The target was a bacterial SCP2 domain-containing protein, or possibly one domain of it: MENNSETTMLGGQAIDAASVDPAEFAANVARASDEELAQAMSSELRGLILDEIFKRMQQHVRADRVRGVQAVIHWRIKGRPDGGVDEYQVVLENGQCTVSRELDREPRVAIELDGVDFLRLVTGGRSGPDLFMSGKLQVRGDLVFAAQVQGLFDIPKAA

The starting design was a 65-residue minibinder: SEEFEEELKRILEKVQAKYEEYIASGMDPEAKKEFRRFSREQLKKVEKLFRKRERELEREARRRR

Computed backbone of the complex, before any changes:
Amino acid sequence: MENNSETTMLGGQAIDAASVDPAEFAANVARASDEELAQAMSSELRGLILDEIFKRMQQHVRADRVRGVQAVIHWRIKGRPDGGVDEYQVVLENGQCTVSRELDREPRVAIELDGVDFLRLVTGGRSGPDLFMSGKLQVRGDLVFAAQVQGLFDIPKAA
Amino acid sequence: SEEFEEELKRILEKVQAKYEEYIASGMDPEAKKEFRRFSREQLKKVEKLFRKRERELEREARRRR
């Protein structure tokens, strides 16, 4: 009972809700089985993990790659325990990346996949094209832009 | 470049169309095998395109130094 909110484990290592080192996070995901990632994505930590990932997208955009890019991206992360979808808006404009949970702008592209596949994608374990080709990632809108989104951000690497 | 994006578009649209055919078949096992074979072939082409693109970007980055 005492550990139900503070010590939930991912990949056999504790995730500190107050801070998460990107290289350590990527290593934890790489070591974890799909079942362990599914457990994390169905746990009370799901929201914290997703919020942190999108916060890091905002912080780690490749400035040279997004120069001149004007795009609104809607991410739909499936598989909430209540049957819903977590949605995030990523706006690329004026060399900046901003993220919010409000979908208040018309998207150039909407990208949909489950939480496990999303974790593999953002830590470099699977590519966007691979997930698309296997039917695990769905795209509405600008398909070519979607295939290139991953290259606009620095991907954390295991230390 | 325009050539990279146009070729990528052609590949991705073909895969999307093939996926839709598989779904429309009612997820027929033979259609699934065909989709997987087709998609594996197209993924190789996409990976080759991205490798070529990366070499081009590396050359451009070096010229700017």

The site combined a nonpolar patch of the target (Pro129, Phe132, Met133, Leu143, Val144 and Ala147) with polar residues such as Arg65, Gln138 and Gln148. The binder laid two helices across it. Each round made swaps in the best binder so far, called the reference. All structures and binding outcomes were computed, and none was measured.

Round 1 changed Tyr19 to His in the first helix, and Ala31 to Phe, Phe38 to Val and Lys48 to Arg in the second. Only Tyr19 had touched the target, grazing Gly135 and Gln138. The set amounted to a predicted downgrade to binding. His19 grazed Gln138 alone and the others made no lasting contact, so the interface offered little explanation.

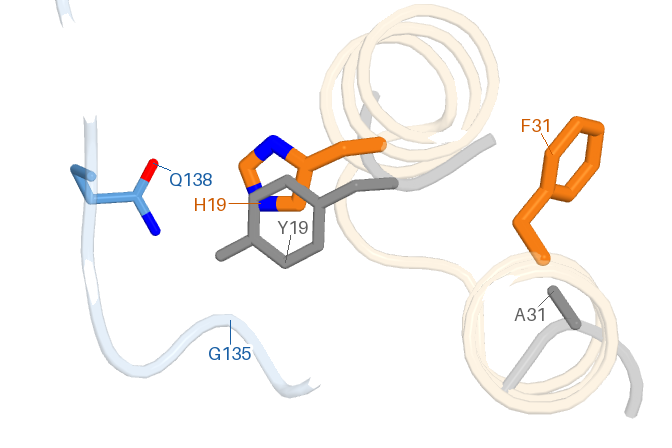
Tyr19 to His and Ala31 to Phe, with old side chains gray, new ones orange, and target Gly135 and Gln138 blue. Each close-up shows one of several predicted models, with close polar atoms joined by dashes; some don't hold up in repeat predictions, and the text doesn't count them.

Round 2 changed Phe4 to Met, Phe35 to Leu, Val46 to Ala and Leu57 to Phe. Phe4 had rested on target Gln148 and Val46 on Pro129 and Met133, while Phe35 and Leu57 had brushed target Met133 and Arg65, respectively. Relative to the reference, this was a far poorer predicted binder, with no reliable placement on the target. Lost packing at position 4 or 46 was a plausible cause.

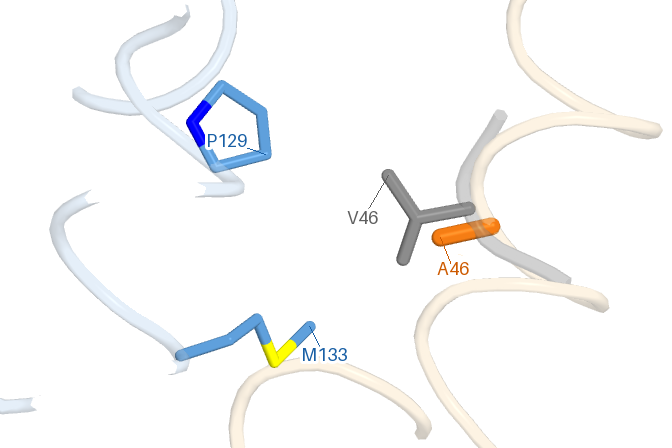
Val46 to Ala, overlaid on the earlier pose beside target Pro129 and Met133.

Round 3 changed Leu12 to Phe, Gln42 to Ala and Phe50 to Met. Leu12 had lain against target Phe132 and Leu143, Gln42 against Met133, and Phe50 against Ala147 and Gln148. Given these swaps, the design was expected to bind worse. Phe12 traded target Leu143 for Met133 and Ala147, Ala42 kept Met133, and Met50 kept only Gln148. Binder Val15 left target Phe132 and Ser39 lost its hydrogen bond, suggesting that the larger ring disturbed the fit.

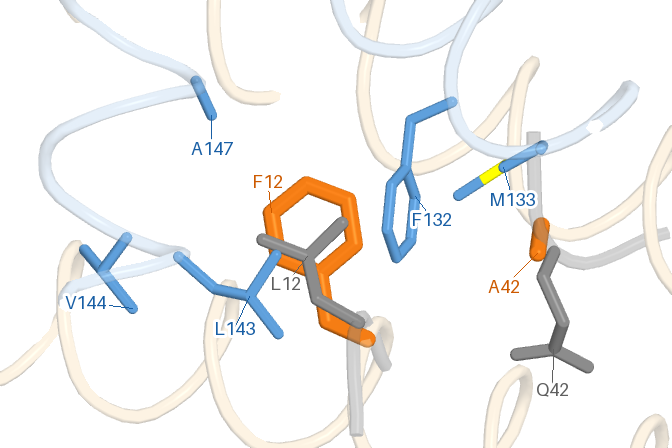
Leu12 to Phe and Gln42 to Ala, with target Phe132, Met133, Leu143 and Ala147.

Round 4 changed only Phe4 to Asn, replacing the first-helix ring that lay on target Gln148. The swap was a large downgrade to predicted binding, and no dependable complex emerged. A small polar amide probably could not replace the ring's broad packing surface.

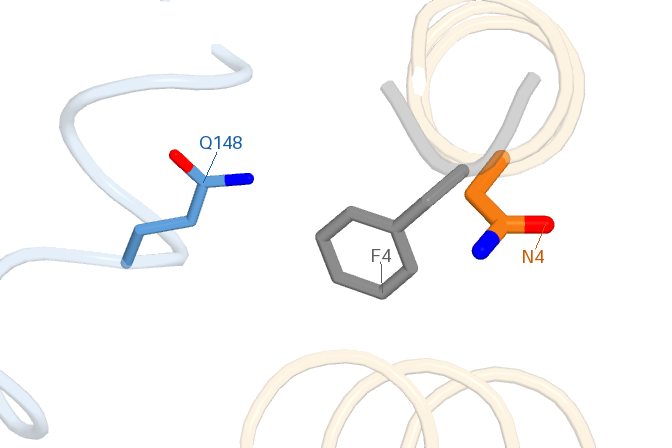
Phe4 to Asn beside target Gln148.

Round 5 changed Glu5 to Ser, Val15 to Leu, Tyr19 to His and Leu57 to Glu. Glu5 had leaned on target Val144 and Val15 on Phe132 and Met133, while the other two had made glancing contacts. The swaps made a far poorer predicted binder than the reference. Its position was uncertain, and crowding by Leu15 was only one possible cause.

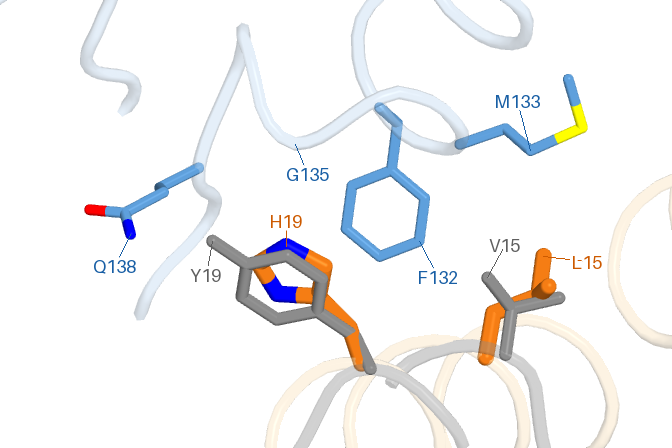
Val15 to Leu and Tyr19 to His, with target Phe132, Met133, Gly135 and Gln138.

Round 6 changed Phe4 to Tyr, adding a hydroxyl to the ring against target Gln148. With this swap the design was expected to bind far worse, and it could not be placed with confidence. Together with Asn4, this suggested that the position tolerated added polarity poorly, even on an aromatic ring.

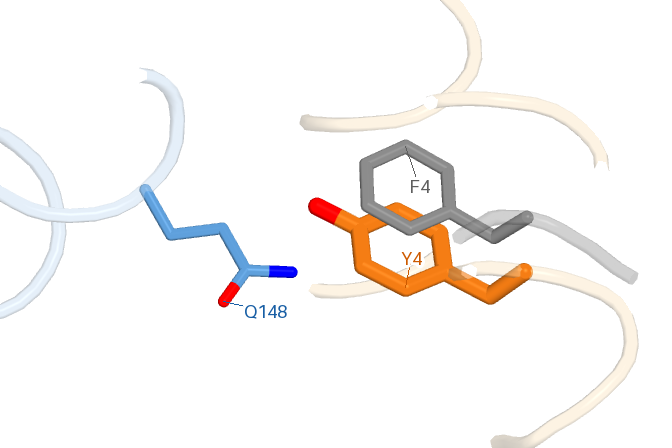
Phe4 to Tyr beside target Gln148.

Round 7 changed Tyr19 to Arg, Ser39 to Gly and Arg53 to His. Tyr19 had skimmed target Gly135 and Gln138, Ser39 had hydrogen-bonded to the backbone of target Met133, and Arg53 had lacked a partner. The set was a predicted upgrade and became the reference. Arg19 lay along target Gln138 and hydrogen-bonded to it, and binder Gln16 settled against target Leu143. These gains may have outweighed the bond that Gly39 gave up.

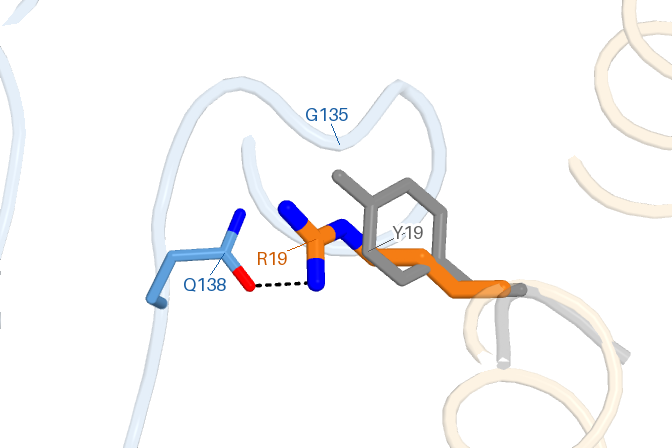
Tyr19 to Arg near target Gly135 and Gln138.

Round 8 changed Leu8 to Ser, Leu12 to Arg, Gly39 to Ile and Glu54 to Trp. The leucines had covered target Val144, Phe132 and Leu143, Gly39 had just reached target Met133, and Glu54 had made no stable contact. Relative to the reference, predicted binding was far poorer, with no credible bound arrangement. A hydroxyl and a charge probably suited the nonpolar patch badly.

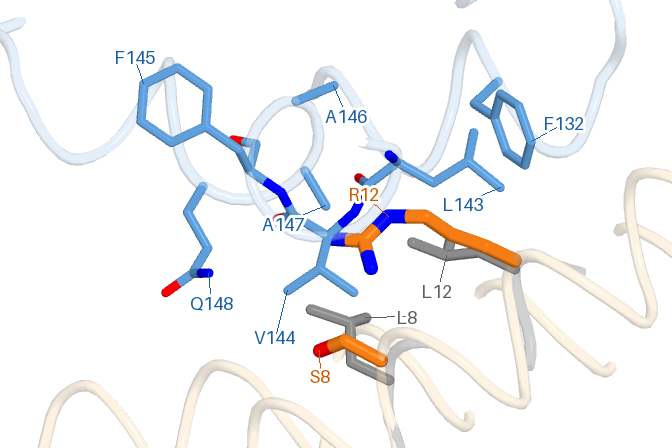
Leu12 to Arg and Leu8 to Ser, overlaid on the earlier pose near target Phe132, Leu143, Val144 and Ala147.

Round 9 changed Ala31 to Lys, Arg36 to Leu, Gln42 to Asn and Phe50 to Leu, all in the second helix. The first two had lacked partners, Gln42 had rested on target Met133, and Phe50 by now only grazed target Ala147. So changed, the design was expected to bind better, and it became the reference. Leu36 met target Ser134 and Leu50 fitted against Ala147, although Asn42 drew back from Met133. Binder His53 gained a hydrogen bond to target Gln148, and Glu54 a salt bridge to target Arg62. The smaller Leu50 may have let the helix seat more closely.

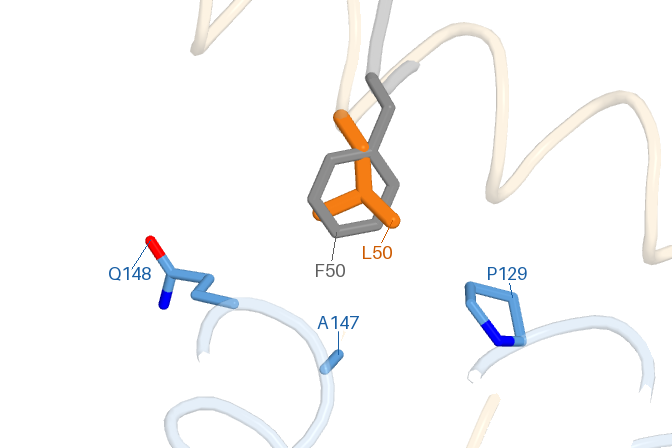
Phe50 to Leu among target Pro129, Ala147 and Gln148.

Round 10 changed Lys44 to Pro, at a second-helix position without lasting target contact. This was an upgrade to predicted binding and was carried forward. Pro44 found no partner either, so contacts did not explain the gain. Proline often bends a helix, which might have adjusted the fit.

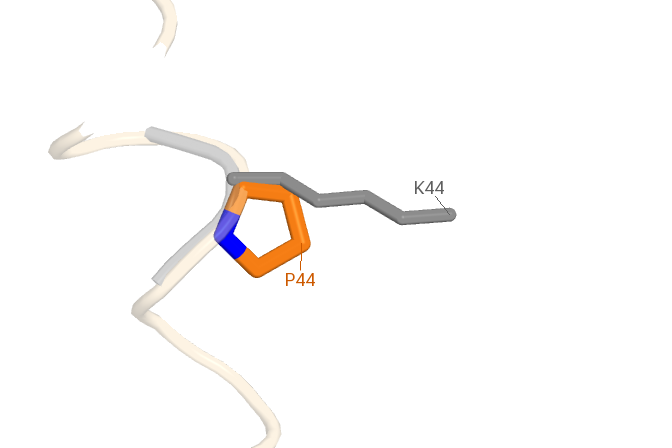
Lys44 to Pro, with no target residue near enough to draw.

Round 11 changed Leu43 to Phe, Glu58 to Lys and Arg64 to Glu. Leu43 had nestled among target Pro129, Asp130 and Met133, Glu58 had brushed target Arg65, and Arg64 had sat near the like charge of target Arg67. The result was a far poorer predicted binder than the reference, with no trustworthy placement. The ring may have been too bulky, or Lys58 may have repelled target Arg65.

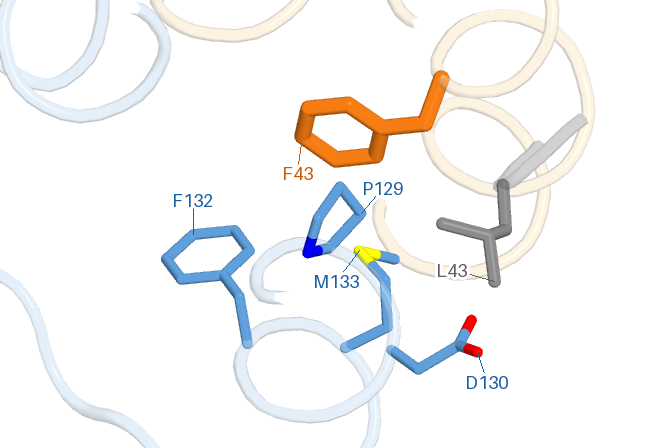
Leu43 to Phe among target Pro129, Asp130, Phe132 and Met133.

Round 12 changed Arg19 to His, His53 to Asn and Arg64 to Asn. The old residues had, respectively, hydrogen-bonded to target Gln138, hydrogen-bonded to Gln148 and approached Arg67. The variant was expected to bind about as well, and the reference stayed. His19 lost its bond, Asn53 preserved the other, and Asn64 removed the charge conflict, though binder Glu58 neared target Asp64. Gains and losses may have cancelled.

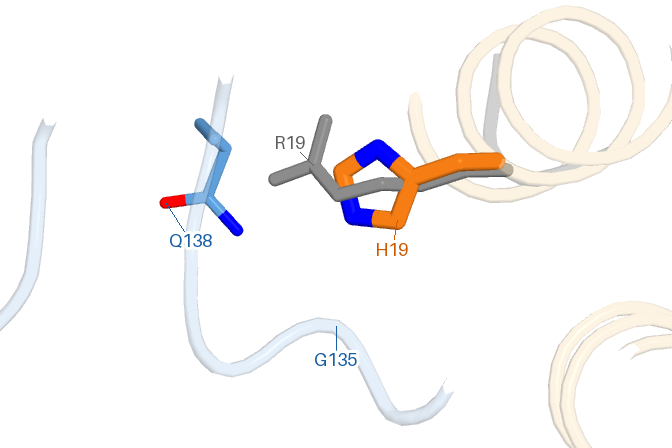
Arg19 to His near target Gly135 and Gln138.

Round 13 changed Leu8 to Phe, Leu50 to Gln and Arg64 to Lys. Leu8 had lightly touched target Val144 and Ala147, Leu50 had bridged target Pro129 and Ala147, and Arg64 had neighbored target Arg67. The set was a predicted downgrade. Phe8 pressed on Ala147, Gln50 kept Pro129 and hydrogen-bonded to the Ala147 backbone, and Lys64 had no partner. The new bond perhaps failed to repay the cost of stripping water from an amide.

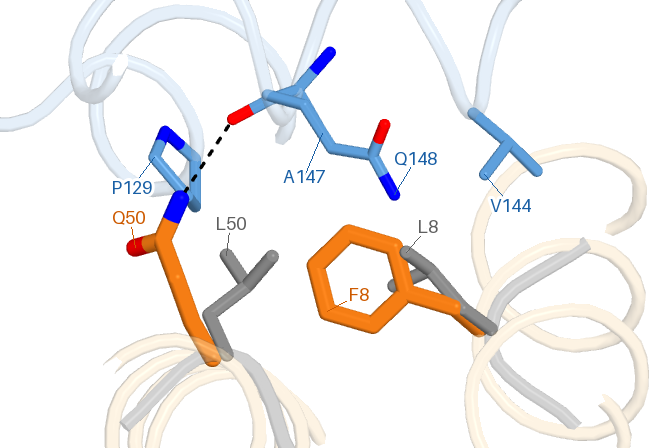
Leu50 to Gln and Leu8 to Phe, with target Pro129, Val144, Ala147 and Gln148.

Round 14 changed Glu58 to Asn, where the acid had grazed target Arg65. The swap gave a roughly equivalent predicted binder and was not kept. Asn58 hydrogen-bonded to that arginine, probably exchanging a loose charge attraction for a bond of similar worth.

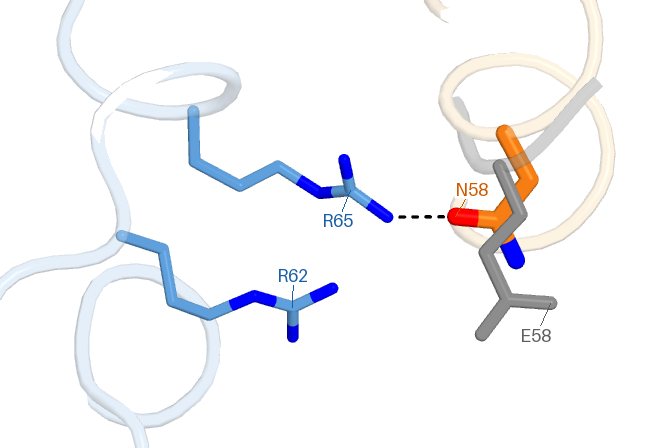
Glu58 to Asn near target Arg62 and Arg65.

Round 15 changed Leu8 to Pro, Lys9 to Gln, Glu58 to Phe and Arg64 to Gln. Leu8 and Lys9 had both touched target Val144, and the others had lain near target Arg65 and Arg67. With these swaps the design was expected to bind far worse. Gln9 hydrogen-bonded to the target backbone at Gly141, Leu143 and Val144, and Phe58 leaned on target Arg65. However, the binder shifted, parting Phe4 from target Gln148 and Arg19 from Gln138. Pro8 may have distorted the first helix.

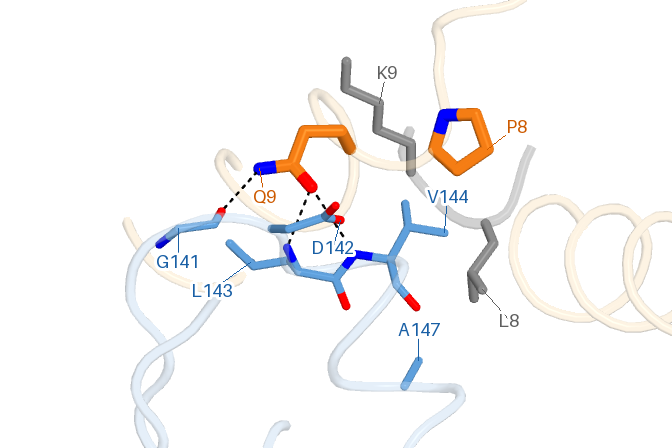
Lys9 to Gln and Leu8 to Pro, with target Gly141, Asp142, Leu143, Val144 and Ala147.

Round 16 changed Glu3 to Gln, at a first-helix position with no regular target partner. The swap was neutral for predicted binding, and the reference stood. Gln3 also stayed clear of the target, which likely explained the result.

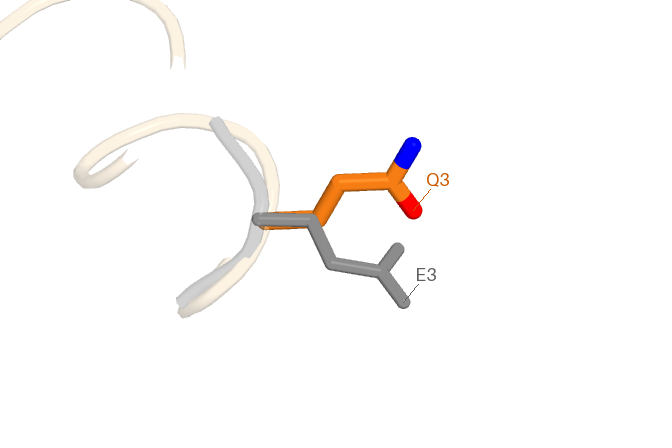
Glu3 to Gln, with no target residue near enough to draw.

The best design came from round 10 and was predicted to bind far better than the start. It carried Arg19, Lys31, Leu36, Gly39, Asn42, Pro44, Leu50 and His53: SEEFEEELKRILEKVQAKREEYIASGMDPEKKKEFLRFGRENLPKVEKLLRKHERELEREARRRR

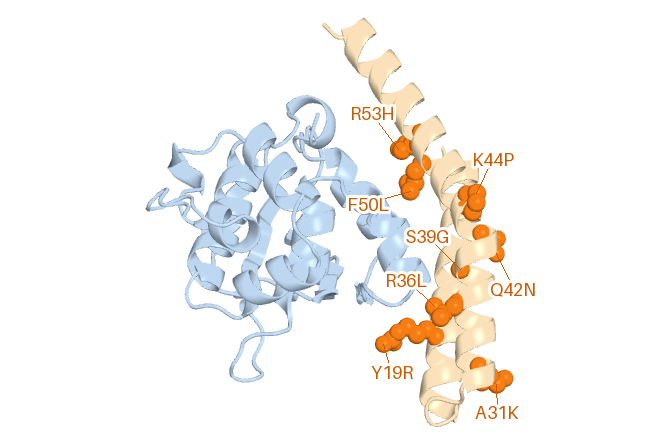
The final complex, with the target pale blue, the binder pale orange and side chains that differ from the start as orange spheres.

Against this target, the predictions favor a center of moderately sized aliphatic side chains: binder Leu12 and Val15 over target Phe132, Met133 and Leu143, and binder Leu43, Val46 and Leu50 over target Pro129, Met133 and Ala147. Single swaps support Phe4 against target Gln148 and, for unclear reasons, Pro44. Around that center, the favored design pairs Gln16 with the backbone of target Val139, Arg19 with Gln138, Leu36 with Ser134, His53 with Gln148, and Glu54 with target Arg62 and Arg65, although none of these was tested alone.

The predictions disfavor polar side chains at position 4. Less directly, since those swaps came in groups, they disfavor polarity at 12 or 50, larger rings at 12 or 43, and serine or proline at 8. They give little reason to add a hydrogen bond at the expense of nonpolar packing.